Nanobody design against a DNA-binding transcriptional regulator

Target, a DNA-binding transcriptional regulator or one domain of it: MELEKLPLEQRVEQMKHTRLRPKDAAALFRVTRQALYKWMKDPEMAFPRPQKVNKNYAFWIEYDLRTWAETKGIDLTGPTK

Starting binder, a nanobody (VHH): QVQLVESGGGVVQTGDSLMLSCTVSGHSLSDLAAGWFRQTPRKQREFVAAINRIGTRTIYGNSVKGRFTVSRDNAKNMVYLRMNSLKPEDTAVYFCAVTVAVGTLESSEKYYDYWGQGTQVTVSS

This is the structural model for those sequences.
Amino acid sequence: MELEKLPLEQRVEQMKHTRLRPKDAAALFRVTRQALYKWMKDPEMAFPRPQKVNKNYAFWIEYDLRTWAETKGIDLTGPTK
Amino acid sequence: QVQLVESGGGVVQTGDSLMLSCTVSGHSLSDLAAGWFRQTPRKQREFVAAINRIGTRTIYGNSVKGRFTVSRDNAKNMVYLRMNSLKPEDTAVYFCAVTVAVGTLESSEKYYDYWGQGTQVTVSS
């Protein structure tokens, strides 16, 4: 309920430490995981590469994905969760 | 810590142009989305314009669309509002405001955490 009122610096840091598994990353953009992987292969999209802990565990940082969206003019505003 | 100071307000005539500036200190503007709001004594605060943190998206209130332009200079930590074709109805105190918004851009004042003190713009007939 009070999460929207976290201090400015804390909200930025929280986003920089939030890990998104492929399912959650796809949900952020309202697309399928297959679409995300196609974006990674498309030089025009230049979608960020995930970090891999091992062959079965990969993630993106939320801040990085949101920053990429801004550079592409993709608007994430709206009913998302 | 984060402080916003508006400048550039004043008295102008109908049809004039005016540019407002907002100087941000205490935090890098490059992390922040910015917005402009205005208030008259008899009305609730009205959304004017907003710009995302890298300047690739802008949104405007209906009453100012086509006449006002919001911009930013992250290297100088400044946000601007150029107001063209000013009307008496534009008379108000103008506030700049900022928030963390990466990938989104909001027009409701509830999303903005830090606010300036405002600068008066008066447009005479």

The target site spans a helical stretch from Leu8 to Lys16, another from Tyr63 to Thr71, and loop residues Lys5 and Ile74 to Thr77. The binder's CDR1 lies by the first stretch, CDR2 lies by the second, and CDR3 reaches both and the following loop. Numbering is sequential along each chain rather than by an antibody scheme.

All structures and effects on binding here are computed, not measured in a laboratory. Each variant is made from and compared with the reference, the best design so far.

R57E in CDR2 is expected to reduce affinity sharply. The binder's Arg57 packs against the target's Asp75 and forms a salt bridge with it, whereas the variant has no reliable bound position. Glutamate probably turns that attraction into repulsion.

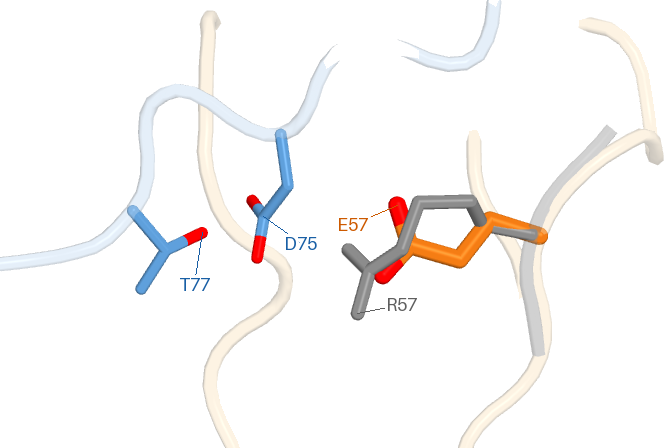
R57E laid onto the reference pose near target Asp75 and Thr77, with the old side chain gray, the new one orange and target residues blue. Here and below, any dashes link polar atoms that lie close in one sampled model; the description keeps to bonds found in a majority of the models.

With D31Q in CDR1, predicted affinity is essentially unchanged. Asp31 only grazes the target's Tyr63, and glutamine finds no lasting partner. The binder's Lys110 gains a backbone hydrogen bond to target Lys5, with no evident benefit. The reference stays.

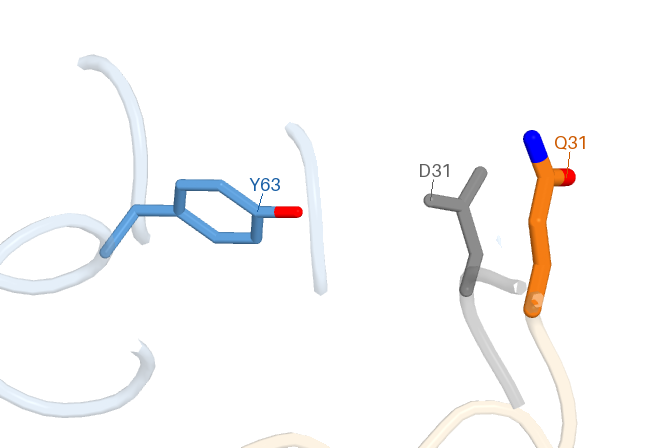
D31Q beside target Tyr63.

E106T in CDR3 is inferior by the score. The variant cannot be placed with confidence, which the faint contact between Glu106 and target Thr77 does not explain.

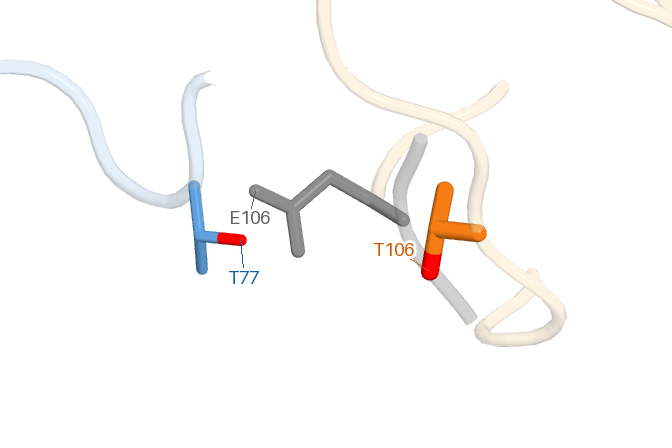
E106T beside target Thr77.

For R53E in CDR2, predicted affinity decreases greatly. Arg53 hydrogen-bonds to the target's Tyr63 and Thr67, and both packs and pairs its charge with Glu70. Glutamate cannot donate those hydrogen bonds and probably repels Glu70, consistent with the variant's uncertain placement.

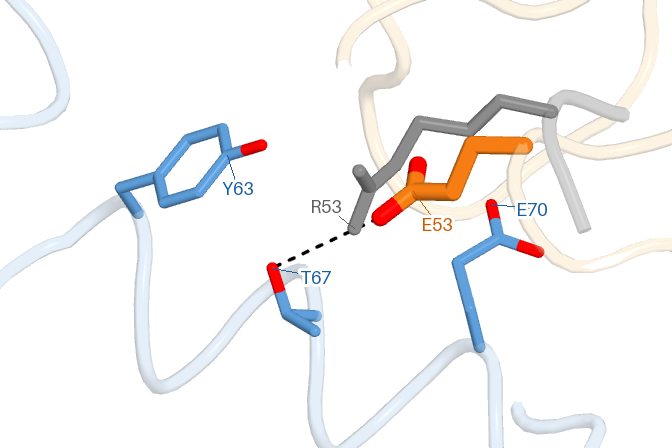
R53E with target Tyr63, Thr67 and Glu70.

E106F+D113H, both in CDR3, is expected to reduce affinity. No dependable complex emerges. Histidine removes the charge that Asp113 pairs with target Arg11, but phenylalanine replaces the glutamate at the edge of target Thr77, so either could be responsible.

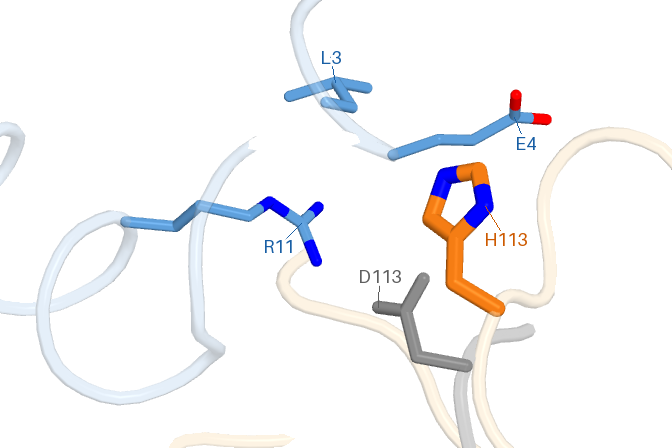
D113H with target Leu3, Glu4 and Arg11.

G103K in CDR3 scores as inferior to the reference. The backbone of Gly103 hydrogen-bonds to target Glu70 and to the backbone of target Leu76, while the lysine variant's position is uncertain. So close an approach probably depends on glycine's flexibility and lack of a side chain.

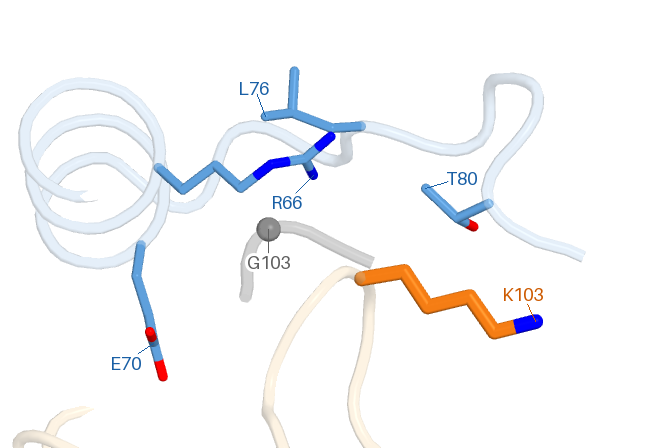
G103K among target Arg66, Glu70, Leu76 and Thr80.

With L32R+V102I, predicted affinity decreases. In the reference, CDR1's Leu32 rests on target Leu8, and CDR3's Val102 fits against target Met15, Tyr63 and Arg66, with a backbone hydrogen bond to Arg66. The variant has no convincing placement. A charge at a nonpolar contact or extra bulk in a snug one could each be the cause.

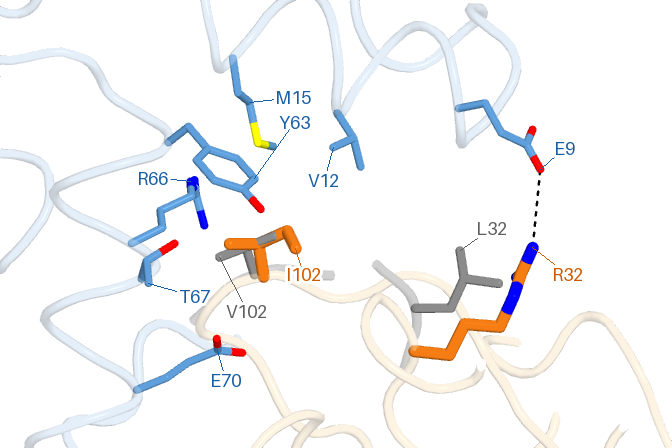
L32R+V102I with target Glu9, Val12, Met15, Tyr63, Arg66, Thr67 and Glu70.

T56L in CDR2 leaves predicted affinity about level. Threonine's hydrogen bond to the backbone of target Glu70 gives way to light leucine contact with Glu70 and Thr71. That bond appears dispensable, but the replacement is not kept.

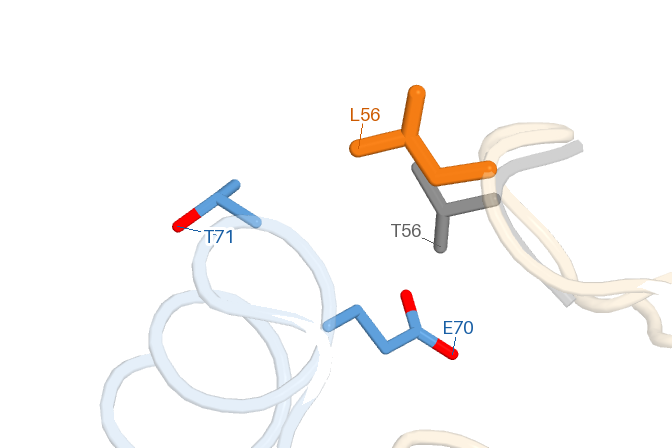
T56L beside target Glu70 and Thr71.

T99K+T104I in CDR3 is far inferior by the score. Thr99 brushes target Arg11 and Thr104 packs on target Leu76 and Thr77, but the variant settles into no reliable arrangement. Lysine may repel Arg11, or isoleucine may crowd the target loop; their effects cannot be separated.

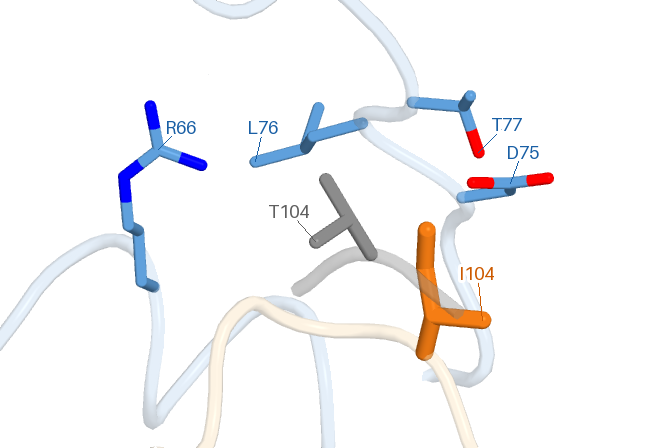
T104I with target Arg66, Asp75, Leu76 and Thr77.

I54L+Y111D is expected to enhance affinity. In CDR2, leucine packs on target Glu70 and Thr71 just as isoleucine does, and CDR3 position 111 has no stable target contact either way. The contacts do not explain the gain or assign it to one replacement. Both enter the reference.

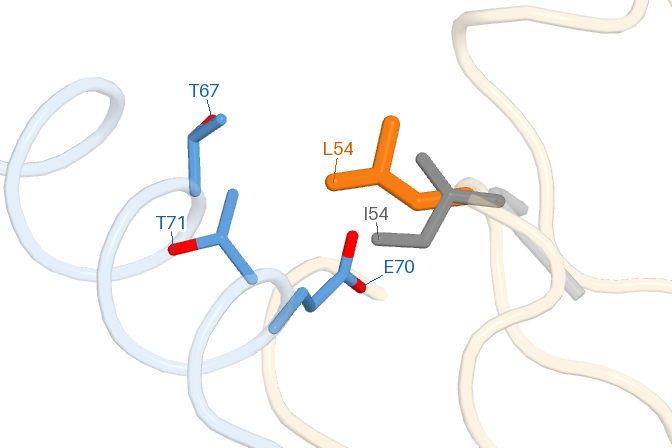
I54L with target Thr67, Glu70 and Thr71.

With R53K, predicted affinity increases. Lysine keeps the hydrogen bonds to target Tyr63 and Thr67 and also packs on both, while the salt bridge to Glu70 gives way to a backbone hydrogen bond. Elsewhere, binder Val2 meets target Leu8, binder Asn52 meets Glu70, and binder Asp31 forms a salt bridge with target Lys16. The slimmer side chain may let the binder seat better while retaining a positive hydrogen-bond donor. R53K is carried forward.

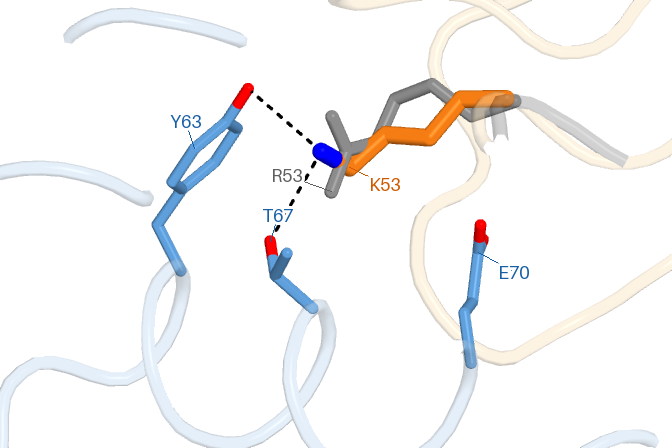
R53K with target Tyr63, Thr67 and Glu70.

S108D in CDR3 scores on a par with the reference. Neither serine nor aspartate holds a contact with the target, so the added charge probably faces solvent. Ser108 stays.

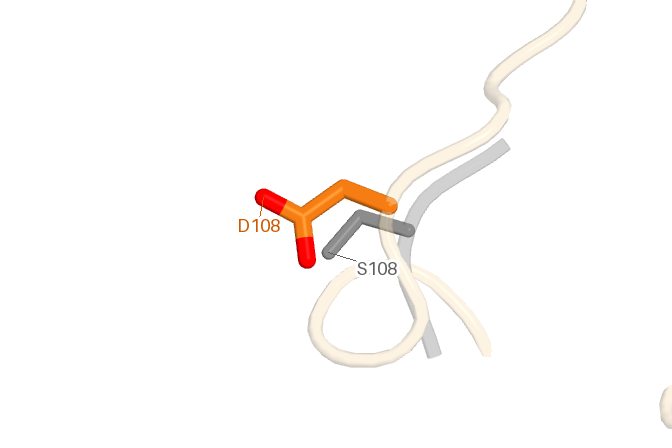
S108D, with no target residue close enough to draw.

Y114N in CDR3 is superior by the score. Tyrosine packs on target Leu8, which asparagine hardly reaches, so added contact does not explain the gain. The ring may crowd a spot already served by other binder residues. Asn114 joins the reference.

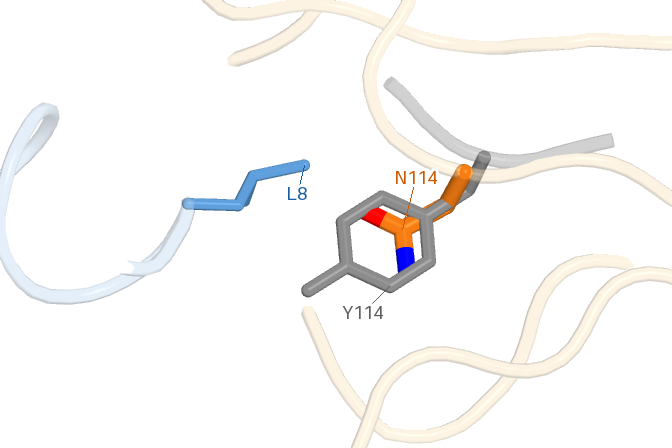
Y114N beside target Leu8.

L32V is expected to reduce affinity. Valine still packs on target Leu8, and binder Asp31 and Asp113 gain contacts with target Tyr63 and Arg11, respectively. However, binder Lys53 stops packing on target Glu70, and binder Val102 on target Thr67. The shorter side chain may shift the binder away from that helix.

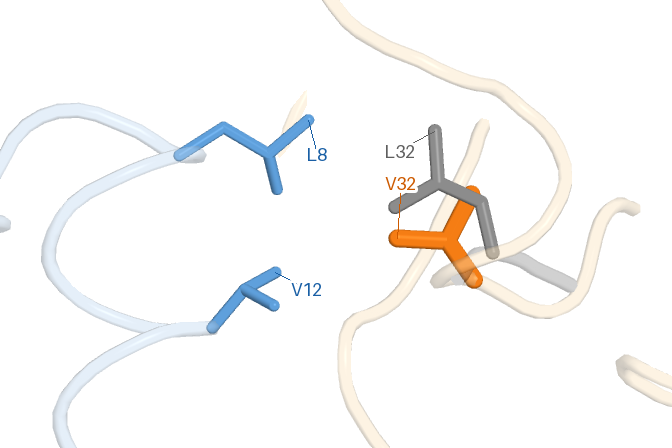
L32V with target Leu8 and Val12.

A34V+V100L makes little difference to predicted affinity. CDR1 position 34 stays clear of the target, while CDR3's new Leu100 keeps target Arg11 and Val12 and trades Leu8 for Met15. Binder Asn52 gains a hydrogen bond to target Glu70, but binder His27, Lys53 and Leu105 lose contacts with target Leu8, Glu70 and Thr77, respectively. The changes seem to cancel, and neither replacement is kept.

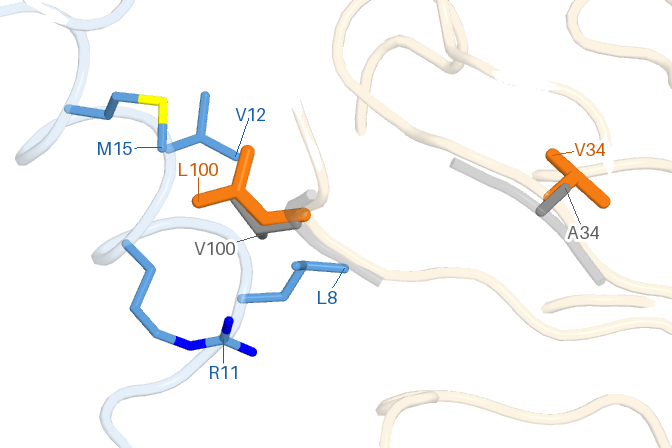
A34V+V100L with target Leu8, Arg11, Val12 and Met15.

For D113L+N114T, predicted affinity decreases steeply. Asp113 forms salt bridges with target Lys5 and Arg11, whereas leucine only packs on Leu8 and Arg11. Position 114 skims Leu8 either way, and binder Val102 loses target Thr67. The missing charge is the likelier cause, though it is not tested alone.

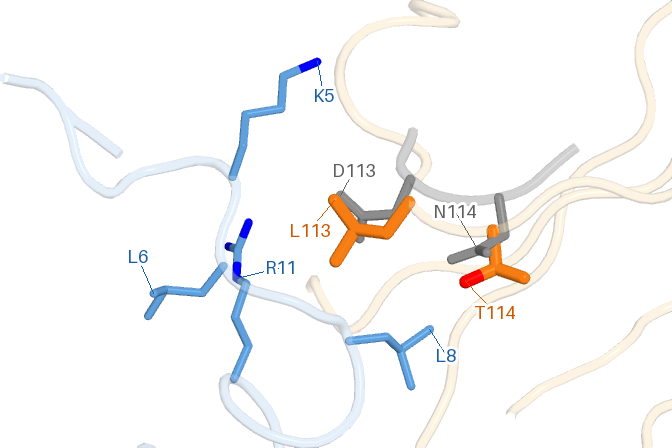
D113L+N114T with target Lys5, Leu6, Leu8 and Arg11.

G103F is expected to reduce affinity greatly. The ring packs on target Met15, Arg66 and Glu70, but glycine's backbone hydrogen bonds to Glu70 and Leu76 disappear. Binder Leu54 and Thr56 also lose hydrogen bonds to Glu70, and binder Arg57 stops packing on target Asp75. As with lysine, a bulky side chain here seems to prevent the close backbone fit.

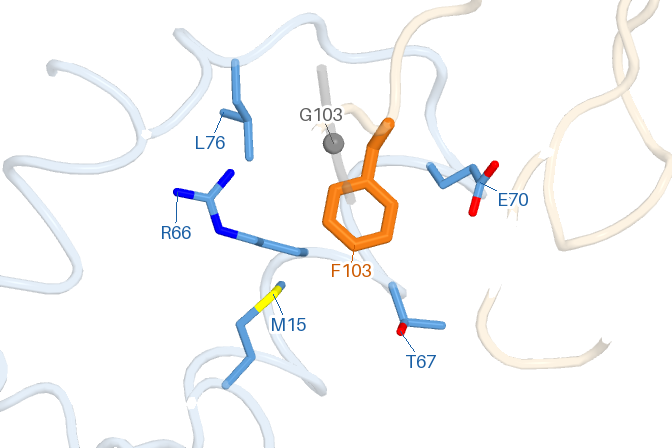
G103F among target Met15, Arg66, Thr67, Glu70 and Leu76.

The best design carries R53K+I54L+Y111D+Y114N. It is far superior to the start by the score, although its predicted interface is only moderately confident.

Final binder: QVQLVESGGGVVQTGDSLMLSCTVSGHSLSDLAAGWFRQTPRKQREFVAAINKLGTRTIYGNSVKGRFTVSRDNAKNMVYLRMNSLKPEDTAVYFCAVTVAVGTLESSEKDYDNWGQGTQVTVSS

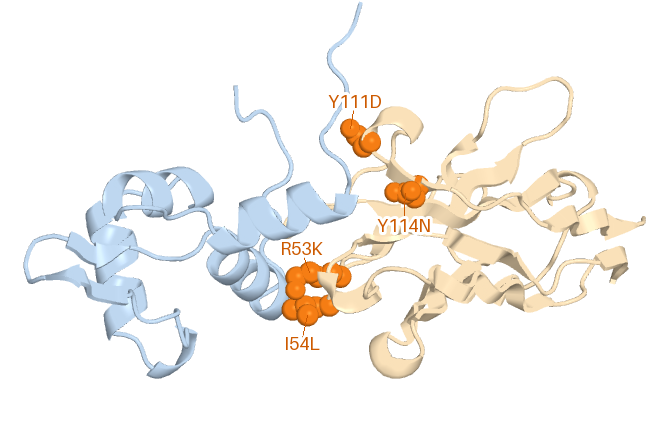
The final complex, with the target pale blue, the binder pale orange and side chains that differ from the start as orange spheres.

Against this target, the predictions favor a close CDR3 fit flanked by complementary charges. Binder Gly103 should stay free of a side chain to hydrogen-bond with target Glu70 and Leu76, with Val102 beside it on target Met15, Tyr63, Arg66 and Thr67. CDR2 wants positive residues: lysine over arginine at 53, facing target Tyr63, Thr67 and Glu70, and arginine at 57, facing Asp75. Aspartate at binder position 113 appears to suit target Lys5 and Arg11, although that evidence comes from paired replacements.

The nonpolar patch at target Leu8 and Val12 is covered by binder His27, Leu32 and Val100. The predictions prefer leucine to valine at 32 and asparagine to tyrosine at 114, and they favor Leu54 and Asp111 as a pair. They argue against glutamate at 53 or 57, bulk at 103, threonine at 106 and the T99K+T104I pair. Extra packing is a poor predicted trade where it displaces backbone hydrogen bonds or salt bridges.